Interviewer: What surface of the target does this nanobody cover?

Designer: It lies across a helical face and a neighbouring patch of strands on the regulator of nucleoside diphosphate kinase from Cyclobacteriaceae. All structures and outcomes here are computed predictions, plausible but unconfirmed by measurement.

Interviewer: The target sequence is: MQEPIMVTTSIYDFIKDRIRRKRVTPAEEQLLTAELQTAKQVVSRELPENVVKVGSRVSIKDHTLGIEKEYHFVGMGKSKPSKGRYAIDSSIALATLGRKEGNVIDWTFDDSMRKIEILSVKNTV

The starting nanobody is: QVQLAESGGGLVQPGGSLRLSCSASGGTSGLYIMGWYRQAPGKQRELVASIFFRSAGLTNYADSVKGRFTISRDNVEKRVYLEMNNLKPEDTAVYYCNALVNGVVYWGQGTQVTVSS

Here is the predicted structure of the unmutated complex.
């Protein structure tokens, strides 16, 4: 059972808009639509330090593939995967924004279901 | 190849009820979610309801149908139902069953629901 995501209203609206504009895969649409139904919308100062947000450095374990990787989530148009920077519209960002450190989720990637875990969330003030 | 078979649509008067059914067959190992979407003429397809095929069976509903529609499942038969009560003219649409299986979404052919006097 996946916990509700916690996001700012701007991120909530961003995800909703990507679904409406068909800028996500059909599988992502189904999963994200379900997440938005239970999402907790908060103001930025109410986001806990252990929740993935724009600017977070997040260590993620893919249990299905046996891979562990760090991601630095950045705003739209600032993606540079060679430097570990992933925009908030990337598949991994859509899967993890608003989730807490320690969460384990099932998510869709490359037409397959994978089990991923958020190992740590680091936010710089 | 996953195949979805829908039934139960039709013509009903406002305030009436219908029950839609959808079964999944052909490679349903890895079935994760089944649900119902609808599309009215000139509108985008929208979620109506969905249900997880995991132990918890978590459900999701569009705001426009909460309290009127109920989704349920049969895990053994890989079947989903949508009970639609207190139907309104704005519920008129083609209703599509879908299923997320191993990260891929499959769609049924759709069934027409018409709410009219």
């Amino acid at each position: 059972m996946q916990e509700p995501i916690m996001v700012t209203t701007s991120i909530y609206d961003f995800i909703k808009d990507r679904i409406r504009r068909k800028r996500v895969t059909p599988a992502e649409e189904q999963l994200l639509t379900a997440e938005l139904q239970t999402a907790k919308q908060v103001v930025s100062r109410e986001l806990p330090e252990n929740v993935v947000k724009v600017g977070s450095r997040v260590s993620i374990k893919d249990h299905t593939l046996g891979i562990e990787k760090e991601y630095h989530f950045v705003g739209m148009g600032k993606s540079k995967p060679s430097k570990g920077r992933y925009a908030i519209d990337s598949s991994i960002a859509l899967a993890t924004l608003g989730r807490k450190e320690g969460n384990v989720i099932d998510w869709t990637f490359d037409d397959s279901m994978r089990k991923i875990e958020i190992l740590s969330v680091k936010n710089t003030v | 190849q996953v195949q979805l078979a829908e039934s139960g649509g039709g013509l009903v008067q406002p305030g009436g009820s219908l029950r839609l059914s959808c079964s999944a067959s052909g490679g349903t190992s890895g079935l994760y979610i089944m649900g119902w979407y609808r599309q009215a003429p000139g509108k985008q397809r929208e979620l109506v309801a969905s249900i997880f095929f995991r132990s918890a069976g978590l459900t999701n509903y569009a705001d426009s149908v909460k309290g009127r529609f109920t989704i349920s499942r049969d895990n053994v038969e890989k079947r989903v139902y949508l009970e639609m009560n207190n139907l309104k003219p704005e519920d008129t649409a083609v209703y599509y069953c879908n299923a997320l299986v191993n990260g891929v979404v499959y769609w049924g052919q759709g069934t027409q629901v018409t709410v009219s006097s």

Numbering runs sequentially along each chain, without an antibody scheme. How do the two meet?

Designer: In the binder's CDR1, Y32 rests against target L31, D106 and M113. In CDR2, R54 forms a salt bridge with target D106. CDR3 reaches both the helix and the strands, while framework residues also lean on the helix.

Interviewer: What does Y106S do in the binder's CDR3?

Designer: The modelled interface is essentially unchanged. Neither tyrosine nor serine keeps a contact with the target, and the starting design stays.

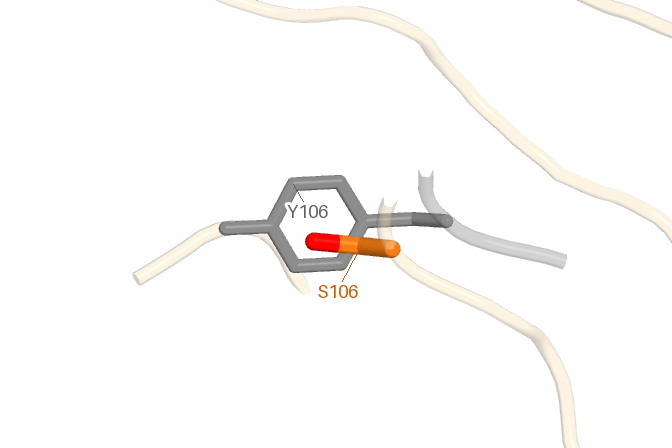
Binder edit Y106S, with the old side chain gray and the new one orange; target residues, blue in close-ups, are too distant to appear here. Here and below, any dashes link polar atoms that lie close in one sampled model; the text follows the consensus of the predictions, so the two can differ.

Interviewer: And G103L, in the same loop?

Designer: It is expected to hurt badly. The glycine backbone hydrogen-bonds to target T108, whereas the leucine candidate has no reliable bound position. A side chain may crowd the strand or disturb a backbone shape that glycine adopts easily.

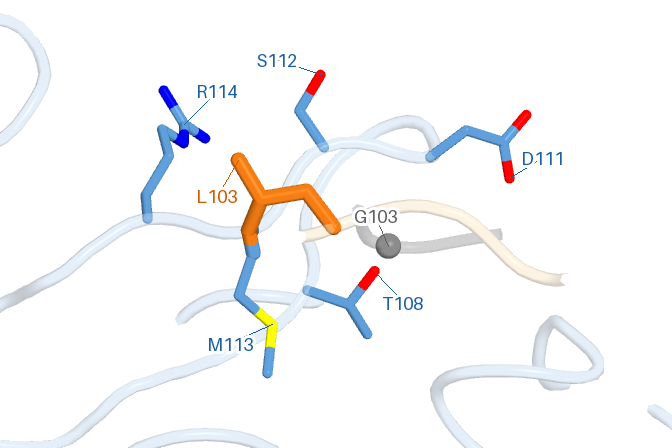
Binder edit G103L beside target T108, D111 and M113.

Interviewer: What about G35Y in CDR1 together with L100K in CDR3?

Designer: The modelled interface deteriorates sharply. Binder G35 just grazes target Q30, and L100 nestles against target A27 and L31; after the edits, no convincing complex emerges. Tyrosine might not fit, or lysine might bury a charge against nonpolar side chains, but the effects cannot be separated.

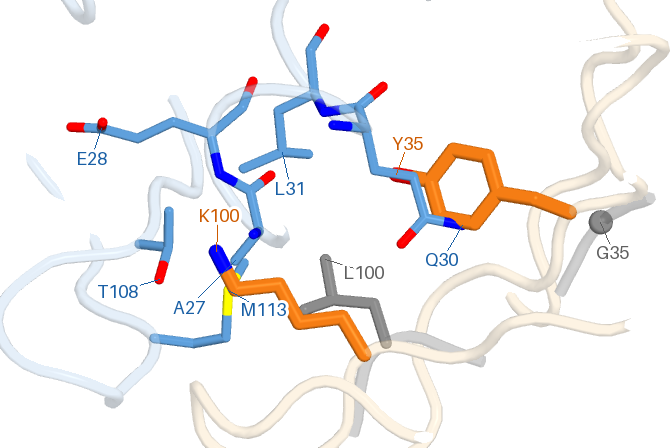
Binder edits G35Y and L100K, laid onto the earlier design's pose, near target A27, Q30 and L31.

Interviewer: How does G103D fare?

Designer: This edit is expected to hurt severely. The arrangement that bonds the binder's backbone to target T108 is no longer dependable. Aspartate and leucine differ greatly, so their shared result suggests that losing glycine is the problem.

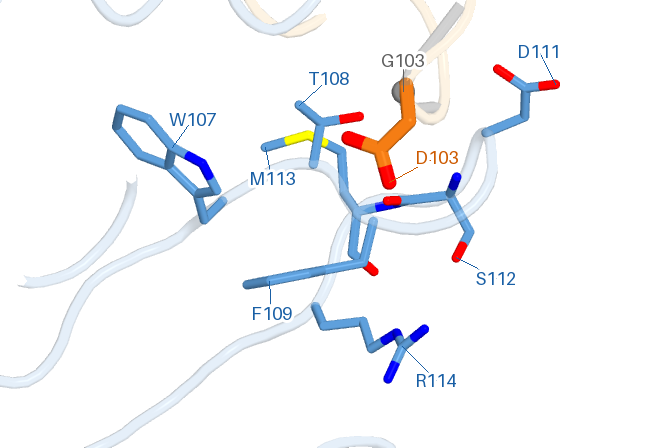
Binder edit G103D, laid onto the earlier design's pose, near target T108, D111 and M113.

Interviewer: What happens with Y32H in CDR1?

Designer: The modelled interface deteriorates greatly. Tyrosine spans target L31, D106 and M113, but with histidine the binder's placement is uncertain. The smaller, more polar ring probably covers the leucine and methionine less well.

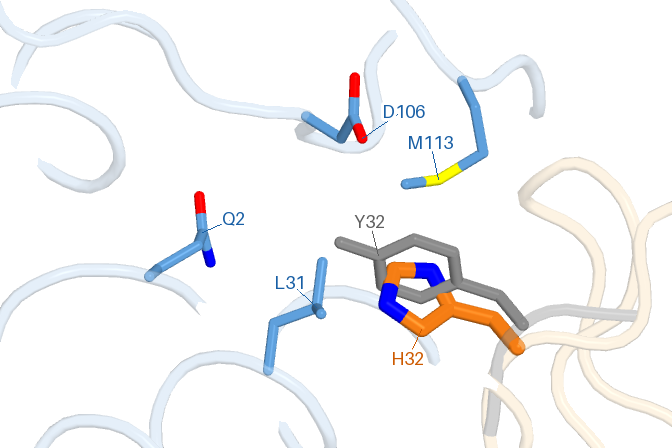
Binder edit Y32H with target Q2, L31, D106 and M113.

Interviewer: And Y32N?

Designer: It too is expected to hurt badly, leaving no trustworthy binding geometry. Asparagine can form hydrogen bonds, but its short amide presumably cannot replace a broad ring against target L31 and M113.

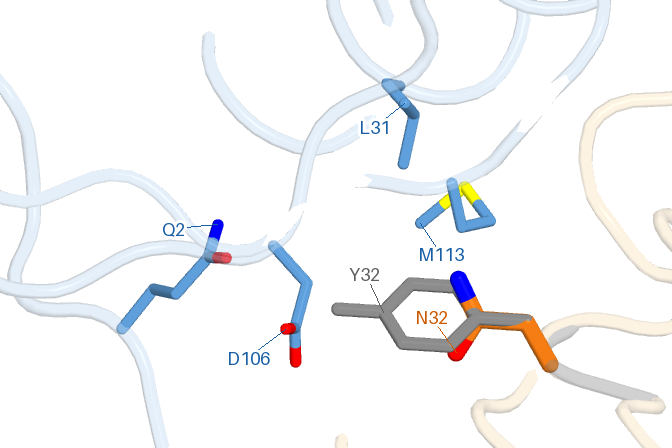
Binder edit Y32N, laid onto the earlier design's pose, near target L31, D106 and M113.

Interviewer: What does L58R do in CDR2?

Designer: The modelled interface improves. Leucine has no lasting target contact, while arginine hydrogen-bonds to the backbone of target A34 and to T38, and also lies against T38. Its length and hydrogen-bond donors seem to suit polar groups beyond leucine's reach. This candidate becomes the best design so far, and L58R carries forward.

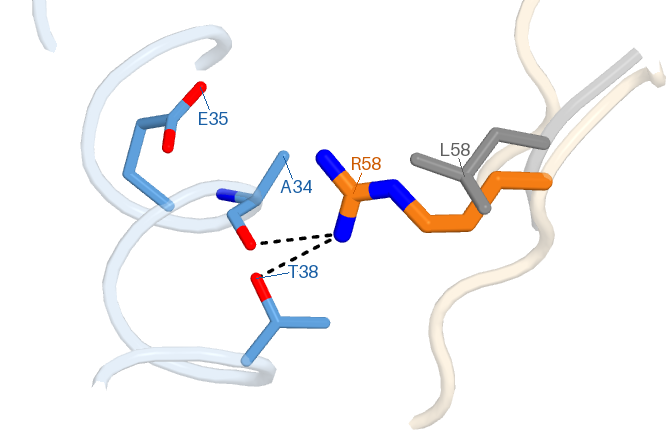
Binder edit L58R beside target A34, E35 and T38.

Interviewer: On that background, what about Y32R with G103S?

Designer: Together they are expected to hurt greatly. The binder's Y32 packing and G103 backbone bond to target T108 give way to an unresolved placement. Both positions have been sensitive on their own, so either edit could be responsible.

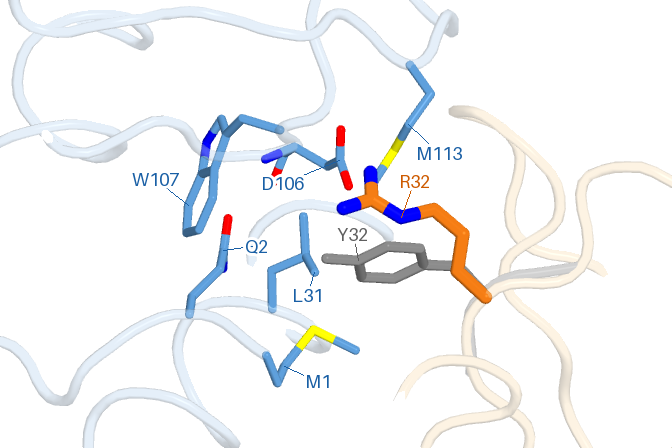
Binder edit Y32R, laid onto the earlier design's pose, near target L31, D106 and M113.

Interviewer: How about F52N in CDR2?

Designer: The modelled interface deteriorates steeply. In the best design so far, phenylalanine sits against target M1 and A34; with asparagine, the binder has no credible docking position. A small polar group is probably a poor partner for those nonpolar residues.

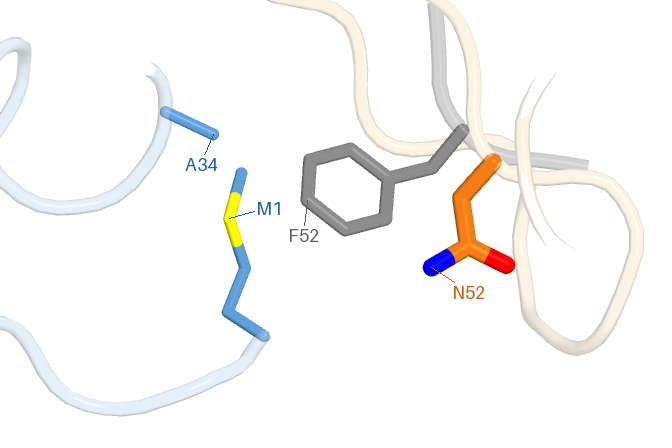
Binder edit F52N with target M1 and A34.

Interviewer: And S55G, further along that loop?

Designer: It is expected to make little difference. Serine only brushes target M1, and glycine has no persistent contact, so that touch appears dispensable. The edit is not kept.

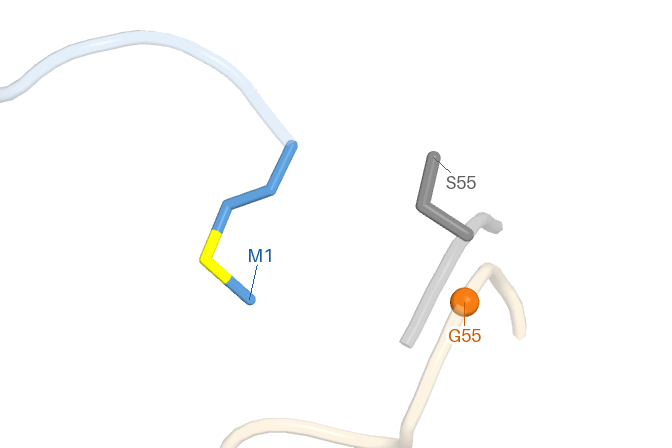
Binder edit S55G near target M1.

Interviewer: What about A56S next door?

Designer: The modelled interface holds about level. Neither alanine nor serine engages the target steadily in this comparison, and the best design so far stands.

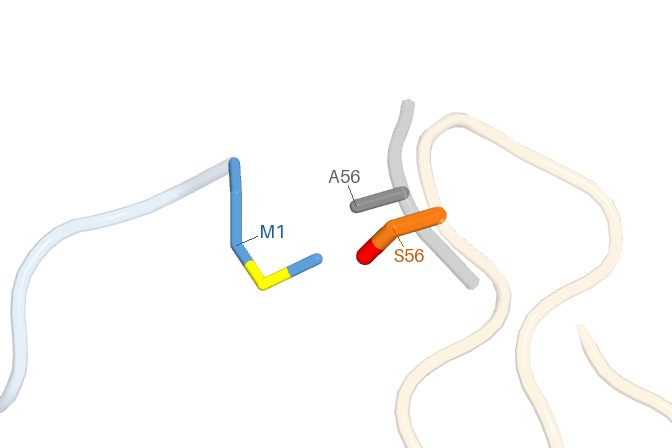
Binder edit A56S near target M1.

Interviewer: What comes of pairing Y32W with G103A?

Designer: The pair is expected to hurt severely. Where tyrosine meets target L31, D106 and M113 and glycine bonds to target T108, no reliable arrangement remains. Tryptophan keeps an aromatic ring and alanine adds only a methyl group, which suggests that at least one site has very little tolerance.

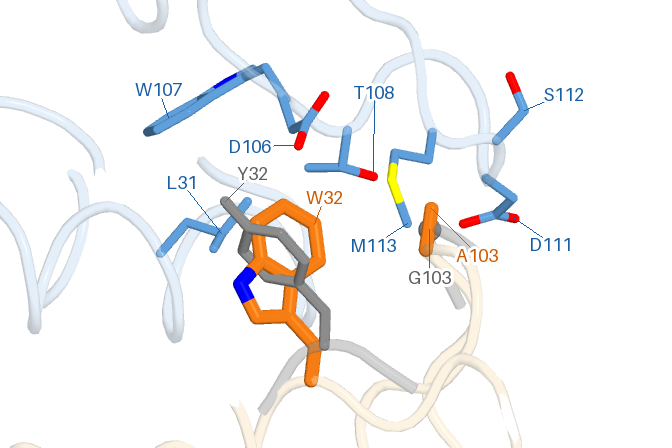
Binder edits Y32W and G103A with target L31, D106, T108 and M113.

Interviewer: And Y32I with S55M?

Designer: The modelled interface deteriorates drastically. Binder Y32's packing and S55's faint touch on target M1 are replaced by an uncertain fit. The earlier single edits make tyrosine's loss the likelier cause, although methionine's effect is not isolated.

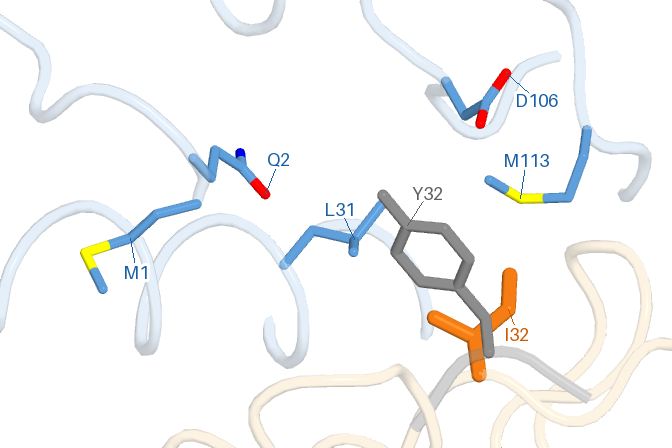
Binder edit Y32I among target M1, L31, D106 and M113.

Interviewer: What do N102Y and G103I do together in CDR3?

Designer: They are expected to hurt a great deal. Binder N102 skims target D111, S112 and M113, next to the G103 bond to target T108, and the edited binder cannot be placed with confidence. Two bulky groups may crowd the strands, though replacing glycine could be enough.

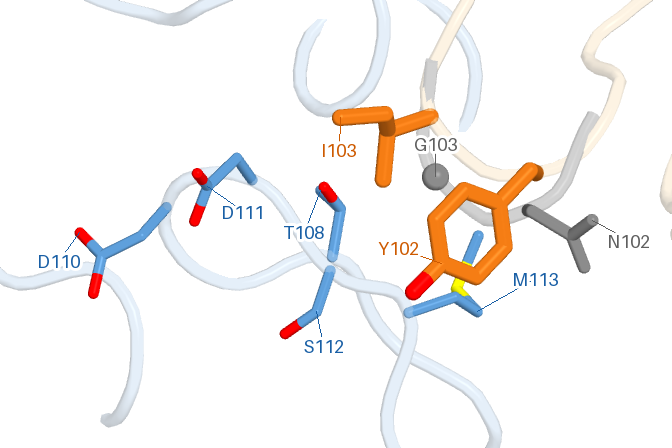
Binder edits N102Y and G103I beside target T108, D111, S112 and M113.

Interviewer: How does F52I fare?

Designer: The modelled interface deteriorates, though less than with asparagine. Isoleucine loses the ring's contacts with target M1 and A34, and binder R58 stops resting against target T38. Being nonpolar seems insufficient here; the ring's reach and shape probably matter too.

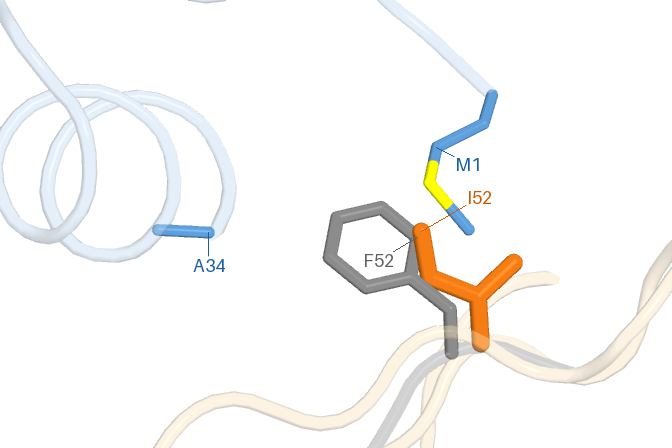
Binder edit F52I with target M1 and A34.

Interviewer: What about Y32K with S55A?

Designer: That combination is expected to hurt badly, and its bound position is unclear. Lysine puts a flexible, charged chain where tyrosine covers target L31 and M113, and any attraction to target D106 apparently cannot compensate. Binder S55, only grazing target M1, is the weaker suspect.

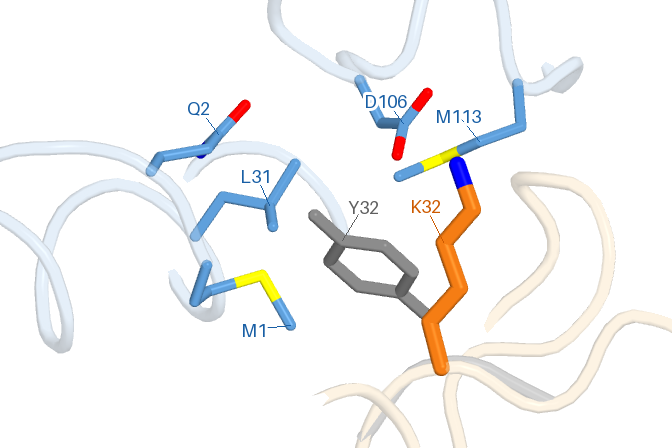
Binder edit Y32K, laid onto the earlier design's pose, near target L31, D106 and M113.

Interviewer: And A56S in CDR2 with V104K in CDR3?

Designer: The modelled interface improves greatly. Serine lightly touches target M1, and lysine lies against target D111, as valine does. Nearby, binder N102 gains a backbone-to-backbone hydrogen bond with target M113.

Since A56S alone changes little, V104K is the likely driver, though the edits could cooperate. A positive side chain beside an aspartate may help settle CDR3 against the strand, even though no salt bridge is predicted there. Both edits carry forward into the best design so far.

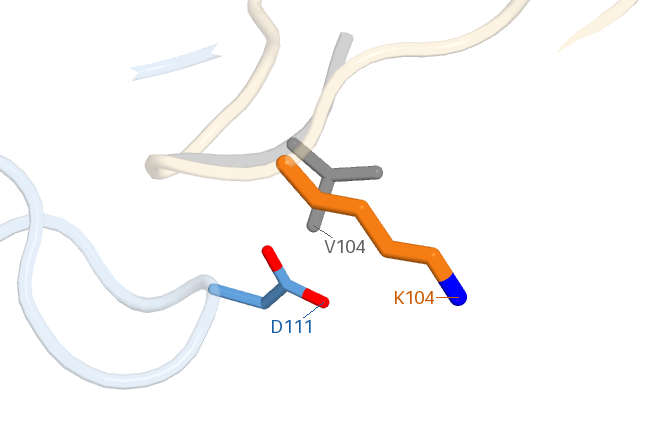
Binder edit V104K beside target D111.

Interviewer: What does Y106S do on this background?

Designer: It is expected neither to help nor to hurt appreciably. Binder position 106 has no stable target contact with either side chain. The salt bridge from binder R54 to target D106 disappears, and the contacts do not explain why that happens or why it costs so little. The edit is left out.

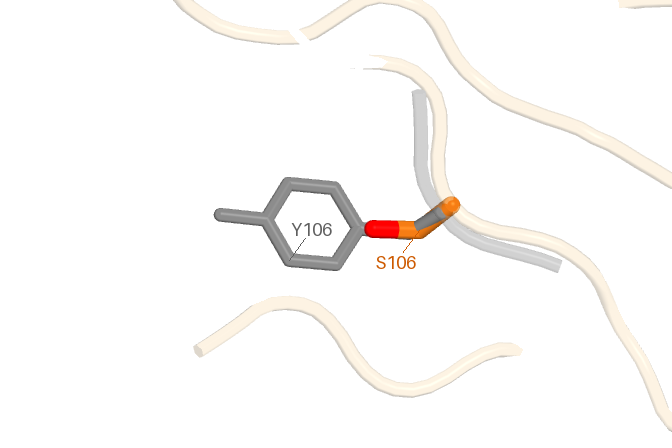
Binder edit Y106S, with no target residue near enough to be drawn.

Interviewer: Which design is best overall?

Designer: The one carrying L58R, A56S and V104K. Its modelled interface is greatly improved over the start and is predicted with moderate confidence.

Its sequence is: QVQLAESGGGLVQPGGSLRLSCSASGGTSGLYIMGWYRQAPGKQRELVASIFFRSSGRTNYADSVKGRFTISRDNVEKRVYLEMNNLKPEDTAVYYCNALVNGKVYWGQGTQVTVSS

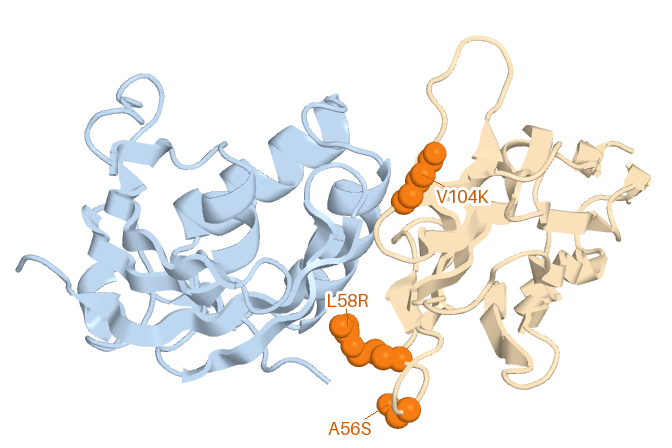
The whole final complex, with the target pale blue, the binder pale orange and the side chains from L58R, A56S and V104K as orange spheres.

Interviewer: So what does this target want from a binder?

Designer: The predictions favor tyrosine at binder position 32, spanning target L31, D106 and M113, and glycine at 103, with its backbone bonded to target T108. Over target A34 they favor phenylalanine at binder position 52 and a long hydrogen-bond donor, arginine, at 58, reaching toward target T38. Lysine at binder position 104 appears to suit the acidic target D111, at least alongside binder S56. Binder L100 and V105 cover the nonpolar patch around target A27, and binder N98 hydrogen-bonds to target Q30, though no candidate isolates their contributions.

The predictions argue against replacing binder Y32 or G103, since every candidate that does so fares far worse, and against trading the F52 ring for a smaller side chain, whether polar or branched. Single edits at binder positions 55, 56 and 106, which have little or no target contact, are expected to change little.